# Point mutations in a minibinder against a DRBM domain-containing protein

The target is a DRBM domain-containing protein from Mycenaceae.

Target sequence: MASSVTRMNNYLQSKGQAHLLSWSESSSGPSNQIAWTIQCKVDGDVLGTGVADTKASAREAAASQALQTLGL

Starting binder sequence: MSEAEILLYELEHSKDKKAVVKKLAKFFTGQVNSPYGREVLELAQKIIKAGELDPHDLDDLGVAVQDFLVQEEIRKAAQ

Here is the predicted structure of the unmutated complex.
Amino acid sequence: MASSVTRMNNYLQSKGQAHLLSWSESSSGPSNQIAWTIQCKVDGDVLGTGVADTKASAREAAASQALQTLGL
Amino acid sequence: MSEAEILLYELEHSKDKKAVVKKLAKFFTGQVNSPYGREVLELAQKIIKAGELDPHDLDDLGVAVQDFLVQEEIRKAAQ
Repeated sequence: MASSVTRMNNYLQSKGQAHLLSWSESSSGPSNQIAWTIQCKVDGDVLGTGVADTKASAREAAASQALQTLGL
Repeated sequence: MSEAEILLYELEHSKDKKAVVKKLAKFFTGQVNSPYGREVLELAQKIIKAGELDPHDLDDLGVAVQDFLVQEEIRKAAQ
């Protein structure tokens, strides 16, 4: 099963738009309890936001929400 | 699931992250024809050399593995 990050990339690639995918990252909290907030952006538009204790999981959550925004 | 997908899951969930980093280094020794695979290997080796588990390095490693997986899917779709 493909991850949401992979599915976002595949979707945009099918439209010749993979280069428009970008991510913002910010973190908060002490080093033993970091929380990452990541935004999945297409052409600068935020389509999804994820919060998790790792960057990879936050990206996955943001991509999952972005897919939902796109009706996918 | 591919080995890289399994190792990313373990990196996020395992109680013994040091062992997972070593498994990543071992696996990605065989993926150095890809610049994405080389990046994973370099980060895993940095962590091993450091001798302690910096949370930021572990996060960077996780993202590098995730990026490798995305690029592998792109490569498979082009076949």

Every structure and binding outcome described here is a computational prediction, and none has been measured.

## 1. D59->L

The starting design is the template, the best design so far, on which each mutant is built and against which it is judged. Leucine replaces its D59, a helix 4 residue that packs against target W36 and K55 and hydrogen-bonds to W36 and the K55 backbone. Predicted affinity decreases sharply, and the mutant cannot be placed reliably on the target. Leucine's side chain accepts no hydrogen bonds, so a polar anchor is probably lost.

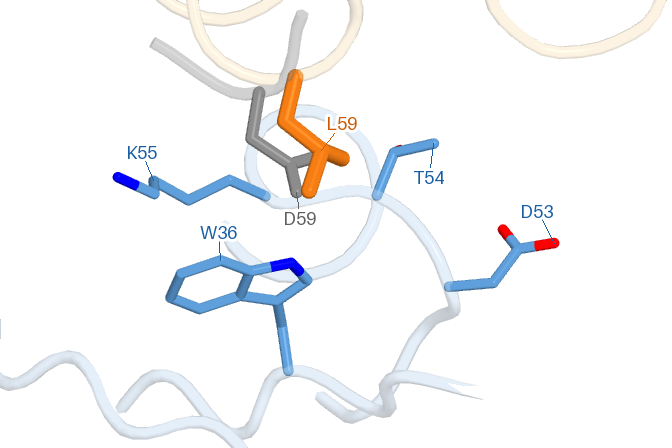
D59->L, with the old side chain in gray, the new one in orange and target W36, D53, T54 and K55 in blue. Each close-up shows one of several predicted models, with close polar atoms joined by dashes; the description keeps to bonds found in a majority of the models.

## 2. E5->P

Binder E5, in helix 1, has no stable contact with the target and is mutated to proline. Predicted affinity is essentially unchanged, and the template is retained. P5 also makes no lasting contact. Proline often disrupts helices, but may be tolerated this close to the start of one.

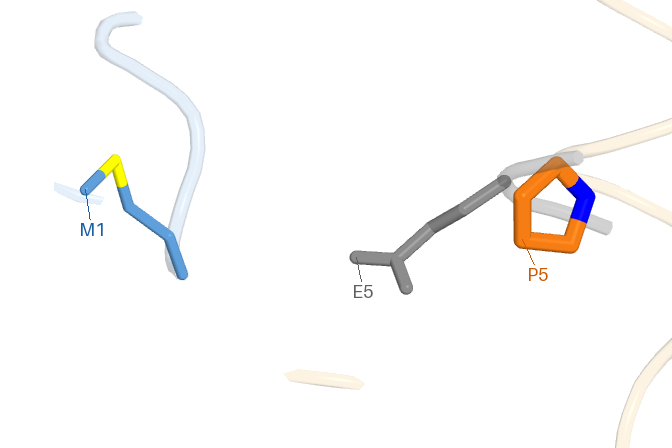
E5->P, shown with target M1.

## 3. Q66->L

Leucine takes the place of Q66 in binder helix 4, which lies against target A56 and R59 and hydrogen-bonds to R59 and the A56 backbone. The result is a large predicted loss, with no dependable binding mode. Leucine has similar bulk but no amide, which suggests that packing alone is insufficient here.

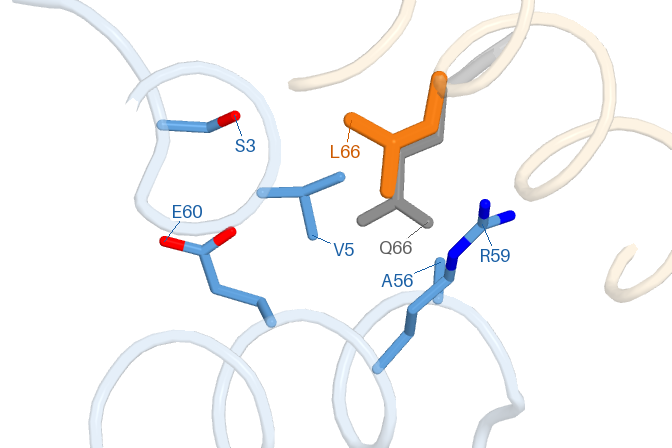
Q66->L among target S3, V5, A56, R59 and E60.

## 4. E12->N

From binder helix 1, E12 forms hydrogen bonds with target T54 and S57, including the S57 backbone. With asparagine there, the binder is predicted to bind more weakly, and its placement becomes uncertain. The shorter, neutral side chain may not reach the groups that glutamate engages.

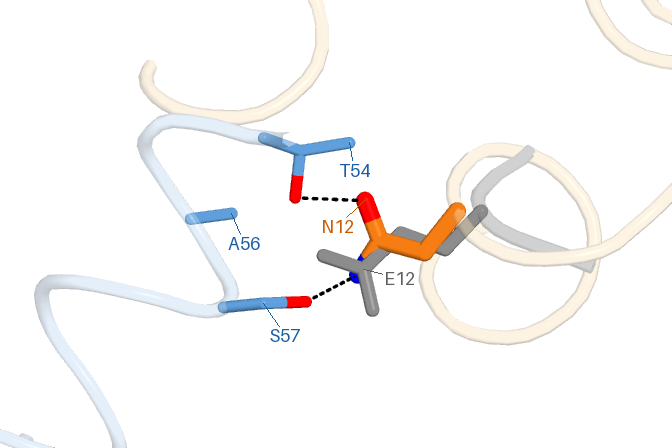
E12->N beside target T54, A56 and S57.

## 5. G62->S

This mutation adds a serine side chain at G62, a helix 4 position of the binder that only grazes target A56. The mutant is inferior by the score and has no well-defined docking position. One possible reason is that the helix passes too close to A56 to leave room for a side chain.

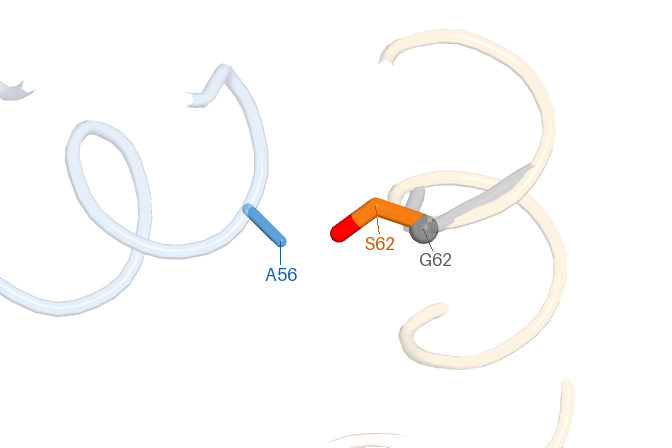
G62->S near target A56, with the mutant laid onto the template's pose.

## 6. D60->Y

Binder D60 in helix 4, the salt-bridge partner of target K55, becomes tyrosine. The modelled interface deteriorates severely, and no trustworthy complex emerges. Losing the negative charge opposite the lysine is a likely cause, although the bulky ring could also contribute.

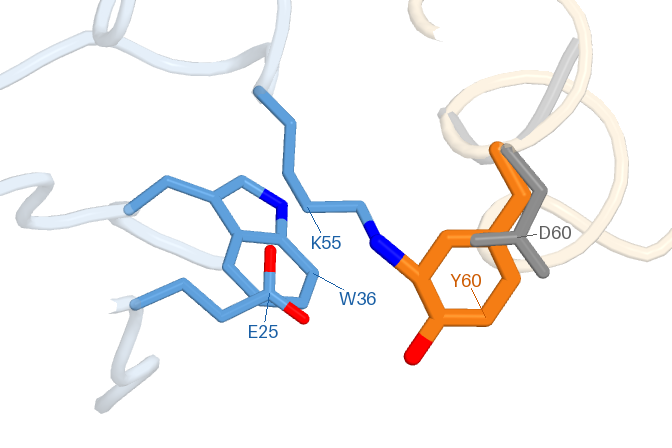
D60->Y with target E25, W36 and K55.

## 7. D59->E

Glutamate lengthens binder D59, the hydrogen-bond partner of target W36 and the K55 backbone, by one methylene group. Predicted affinity decreases, and the bound arrangement is left in doubt. Since the charge is conserved, the exact position of the carboxylate appears to matter.

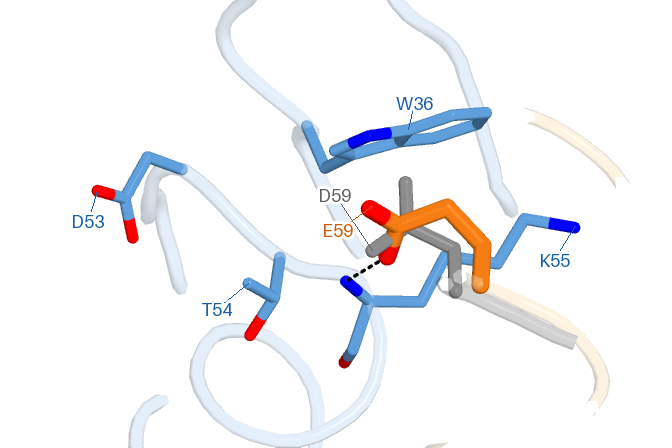
D59->E next to target W36, D53, T54 and K55.

## 8. L53->F

L53 lies in a binder loop without a persistent target contact and is changed to phenylalanine. The mutant is about level with the template by the score and is not carried forward. F53 does not engage the target either, which probably explains why this exchange of hydrophobic residues matters little.

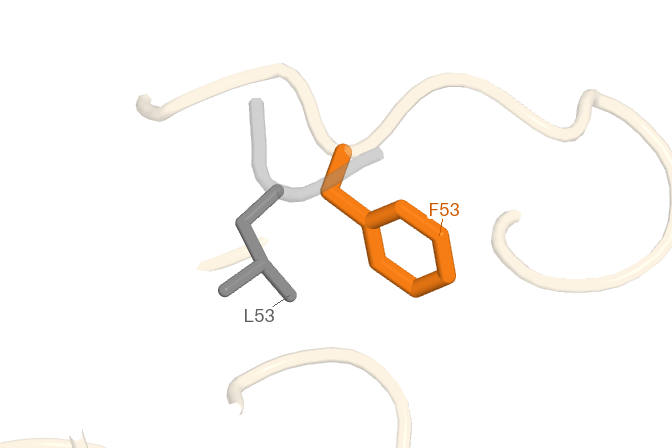
L53->F, with no target residue close enough to be drawn.

## 9. E12->M

Methionine replaces binder E12, whose hydrogen bonds go to target T54 and S57. A predicted loss follows, and the model gives no reliable orientation for the binder. Methionine has the length but is a poor hydrogen-bond acceptor. Together with the asparagine mutant, this suggests that the site needs both reach and a strong acceptor.

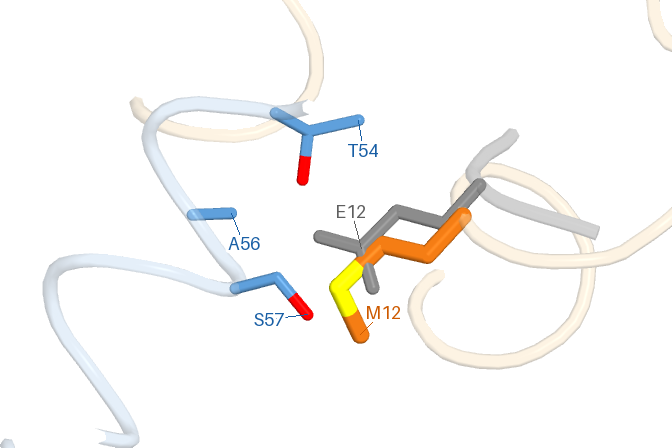
E12->M with target T54, A56 and S57.

## 10. D59->S

Binder D59, which rests on target W36 and K55 and hydrogen-bonds to both, is shortened to serine. This mutant is predicted to bind more weakly, and its position on the target is unresolved. A small neutral hydroxyl apparently cannot stand in for the carboxylate.

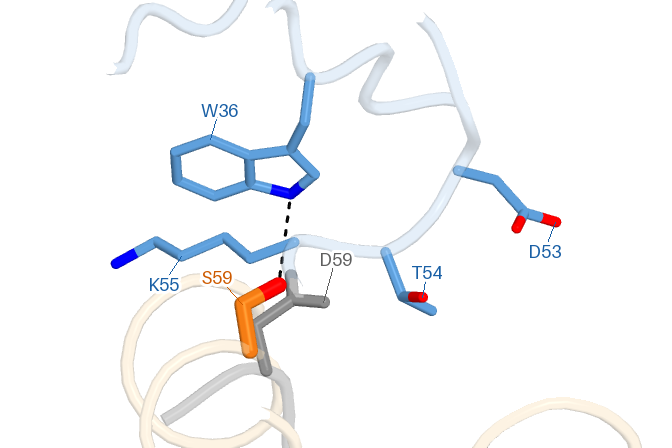
D59->S beside target W36, D53, T54 and K55.

## 11. I74->S

Toward the end of binder helix 4, I74 packs against target N9 and Q13 and is mutated to serine. Predicted affinity increases, and the mutant becomes the template. S74 forms hydrogen bonds with target N9 and N10. This patch of the target helix is lined with amide side chains, so a hydroxyl that pairs with them plausibly fits better than a branched hydrocarbon.

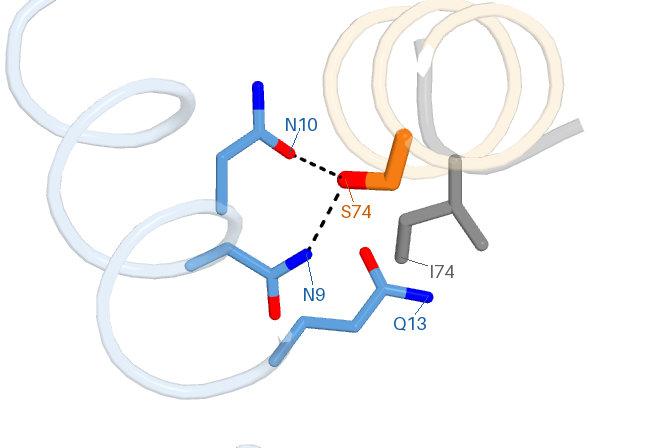
I74->S facing target N9, N10 and Q13.

## 12. V70->A

In the template carrying S74, helix 4 residue V70 sits against target V5, T6 and N9. When it is trimmed to alanine, the modelled interface deteriorates. A70 only brushes the same residues, while binder Q66 picks up a contact with target V5. Valine's branches probably fill space at the target helix, and the added contact does not appear to make up for them.

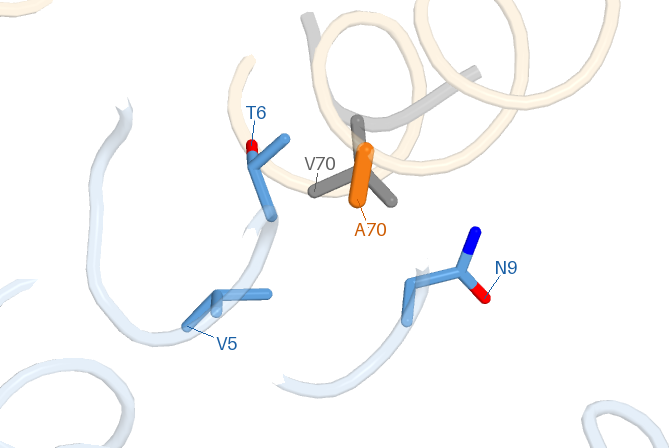
V70->A opposite target V5, T6 and N9.

## 13. D59->E

Glutamate is now introduced at position 59 of the S74 template, where D59 still hydrogen-bonds to target W36 and the K55 backbone. The predicted loss is large. E59 packs against target W36, T54 and K55 and keeps the backbone hydrogen bond, but the one to W36 is gone. The longer side chain therefore seems to misalign its carboxylate with the indole NH.

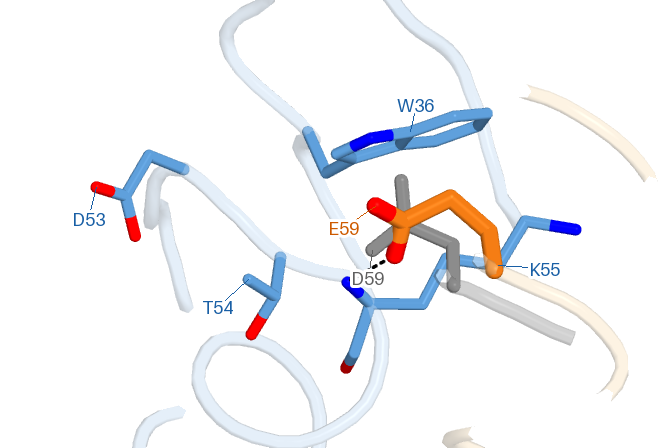
D59->E in the S74 template, with target W36, D53, T54 and K55.

## 14. E73->P

Proline replaces E73 of binder helix 4, which in this template both touches and hydrogen-bonds to target T6. Predicted affinity decreases. P73 has no consistent target contact, and neighbouring S74 loses its hydrogen bonds to target N9 and N10, although binder Q66 gains packing against target V5. Proline lacks a backbone NH and may distort the helix, which would explain why the effect spreads to the next residue.

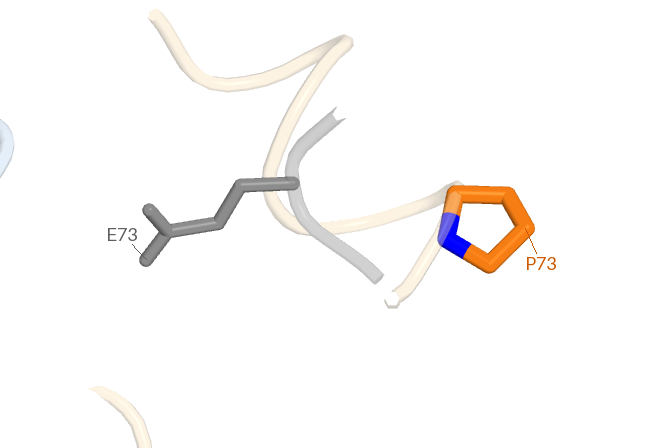
E73->P, with the template binder laid onto the mutant's pose and no target residue near enough to be drawn.

## 15. D59->I

Isoleucine is substituted for binder D59 at its contact with target W36 and K55. The mutant is far inferior by the score, and no credible bound structure is obtained. As with leucine, the likely problem is a hydrocarbon facing hydrogen-bond donors that it cannot satisfy.

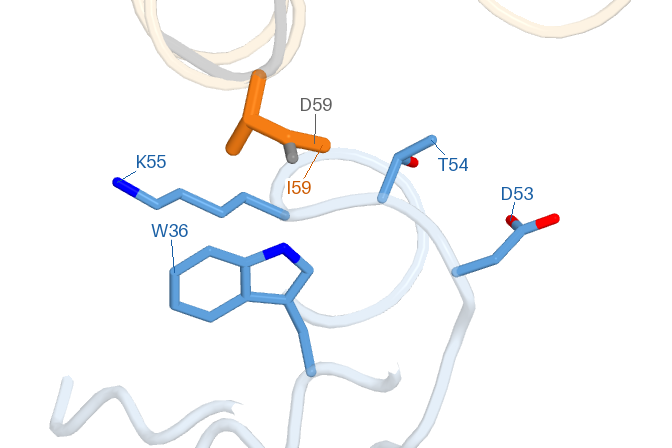
D59->I laid onto the template's pose, with target W36, D53, T54 and K55.

## 16. Q66->W

Binder Q66, which combines packing and hydrogen bonding at target A56 and R59, is changed to tryptophan. The binder is predicted to bind much more weakly and has no clear docking geometry. The indole may be too large, but the smaller leucine also gives a large loss, so the missing amide is the simpler explanation for both.

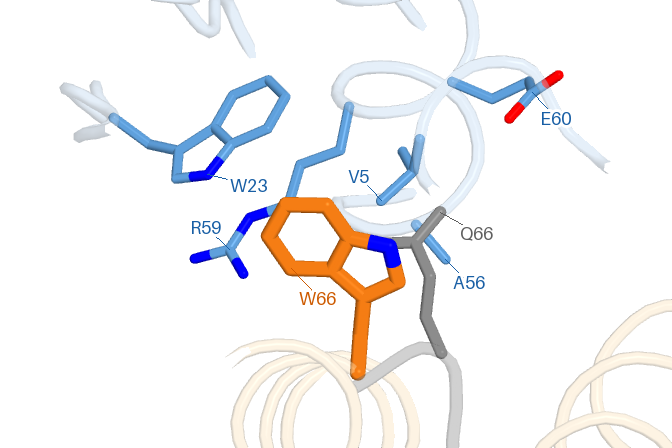
Q66->W among target V5, W23, A56, R59 and E60.

## 17. S74->D

Aspartate replaces binder S74, which hydrogen-bonds to target N9 and N10. Predicted affinity decreases steeply, and the complex can no longer be modelled with confidence. Polarity alone does not seem to be what this position needs. Aspartate adds a charge and cannot donate a side-chain hydrogen bond. Because neutral isoleucine allows a defined interface, the charge is the more likely cause.

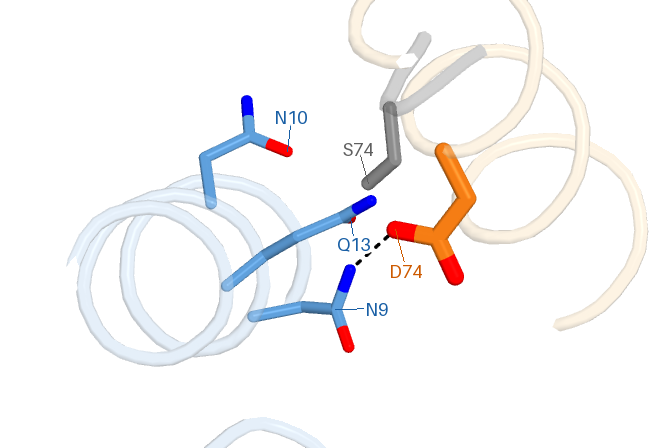
S74->D facing target N9, N10 and Q13.

## 18. H56->Y

H56, near the start of binder helix 4, is mutated to tyrosine. The histidine touches target I34 in the starting design but has no stable contact in the current template. The modelled interface improves, and Y56 joins S74 in the template. Y56 packs against target I34 and W36, whose hydrophobic surface the larger aromatic ring probably covers more effectively.

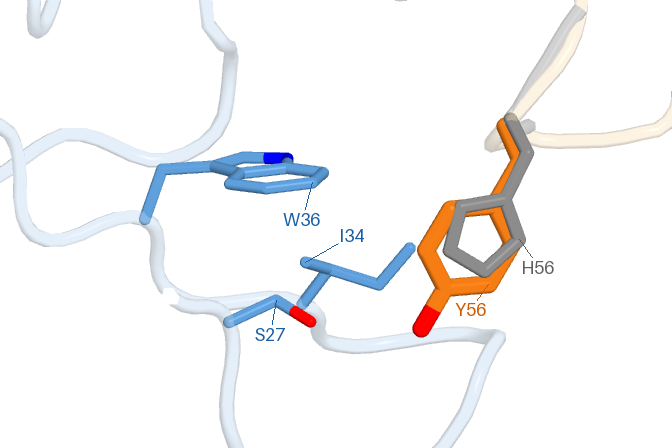
H56->Y with target S27, I34 and W36.

## 19. L8->F

In binder helix 1, L8 makes only glancing contact with target A56 and is replaced by phenylalanine. The mutant is predicted to bind more tightly than the template, and the mutation is kept. F8 now packs against A56. The small alanine side chain presumably leaves an exposed patch that a broad ring reaches more easily than leucine does.

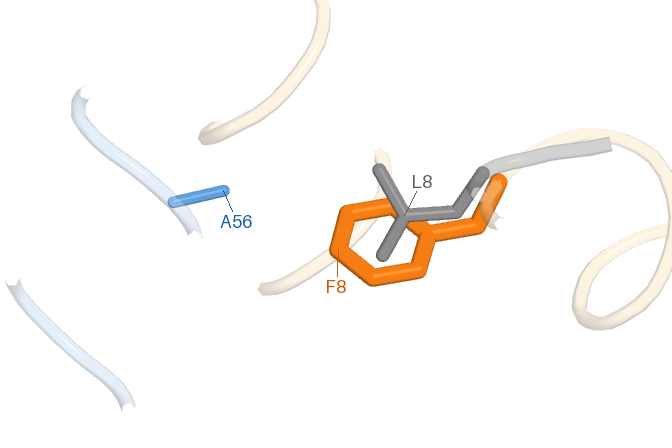
L8->F beside target A56.

## Final design

The best design combines I74->S, H56->Y and L8->F. It is far superior to the starting design by the score, and its interface is predicted with confidence. In this complex, binder Y56 also hydrogen-bonds to target S27, and binder P55 rests against target S31 and I34. Binder S74 retains its hydrogen bond to target N9, but the one to N10 is no longer seen.

Final binder sequence: MSEAEILFYELEHSKDKKAVVKKLAKFFTGQVNSPYGREVLELAQKIIKAGELDPYDLDDLGVAVQDFLVQEESRKAAQ

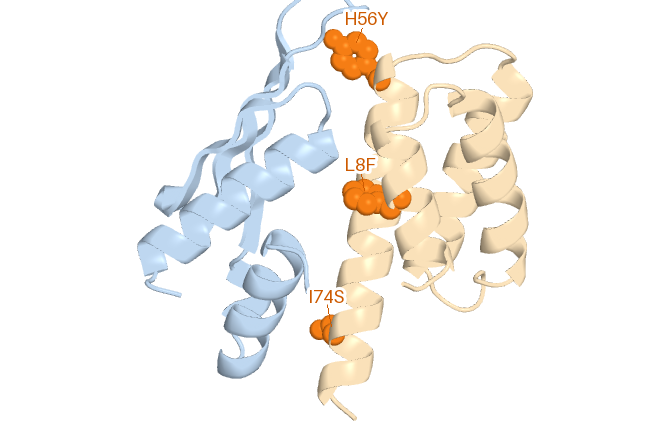
The whole final complex, with the target in pale blue, the binder in pale orange and the side chains that differ from the start as orange spheres.

## What the target wants from a binder

The predictions favor a precisely placed set of polar side chains, mostly on binder helix 4. Position 59 calls for aspartate to pair with target W36 and the K55 backbone: leucine, isoleucine, serine and even glutamate all lower predicted affinity. Position 66 favors glutamine against target A56 and R59, and position 60 an acid opposite target K55. From helix 1, binder E12 supplies the reach and the acceptor for target T54 and S57. Binder V63 packs against target K55 and R59, and binder D67 forms a salt bridge with R59, but neither is tested by mutation.

The predicted gains lie around this polar core and come from matching the local surface. Aromatic rings at binder positions 8 and 56 cover target A56 and the I34/W36 patch, respectively, while a small neutral hydroxyl at position 74 suits the amides around target N9. At binder position 70, the bulk of valine is preferred to alanine.

The models argue against replacing the core hydrogen-bonding or salt-bridging residues with hydrophobic ones, or changing their reach. They also disfavor serine in place of binder G62, proline at position 73 and aspartate at position 74. The mutations at binder positions 5 and 53, which do not engage the target, offer no predicted benefit.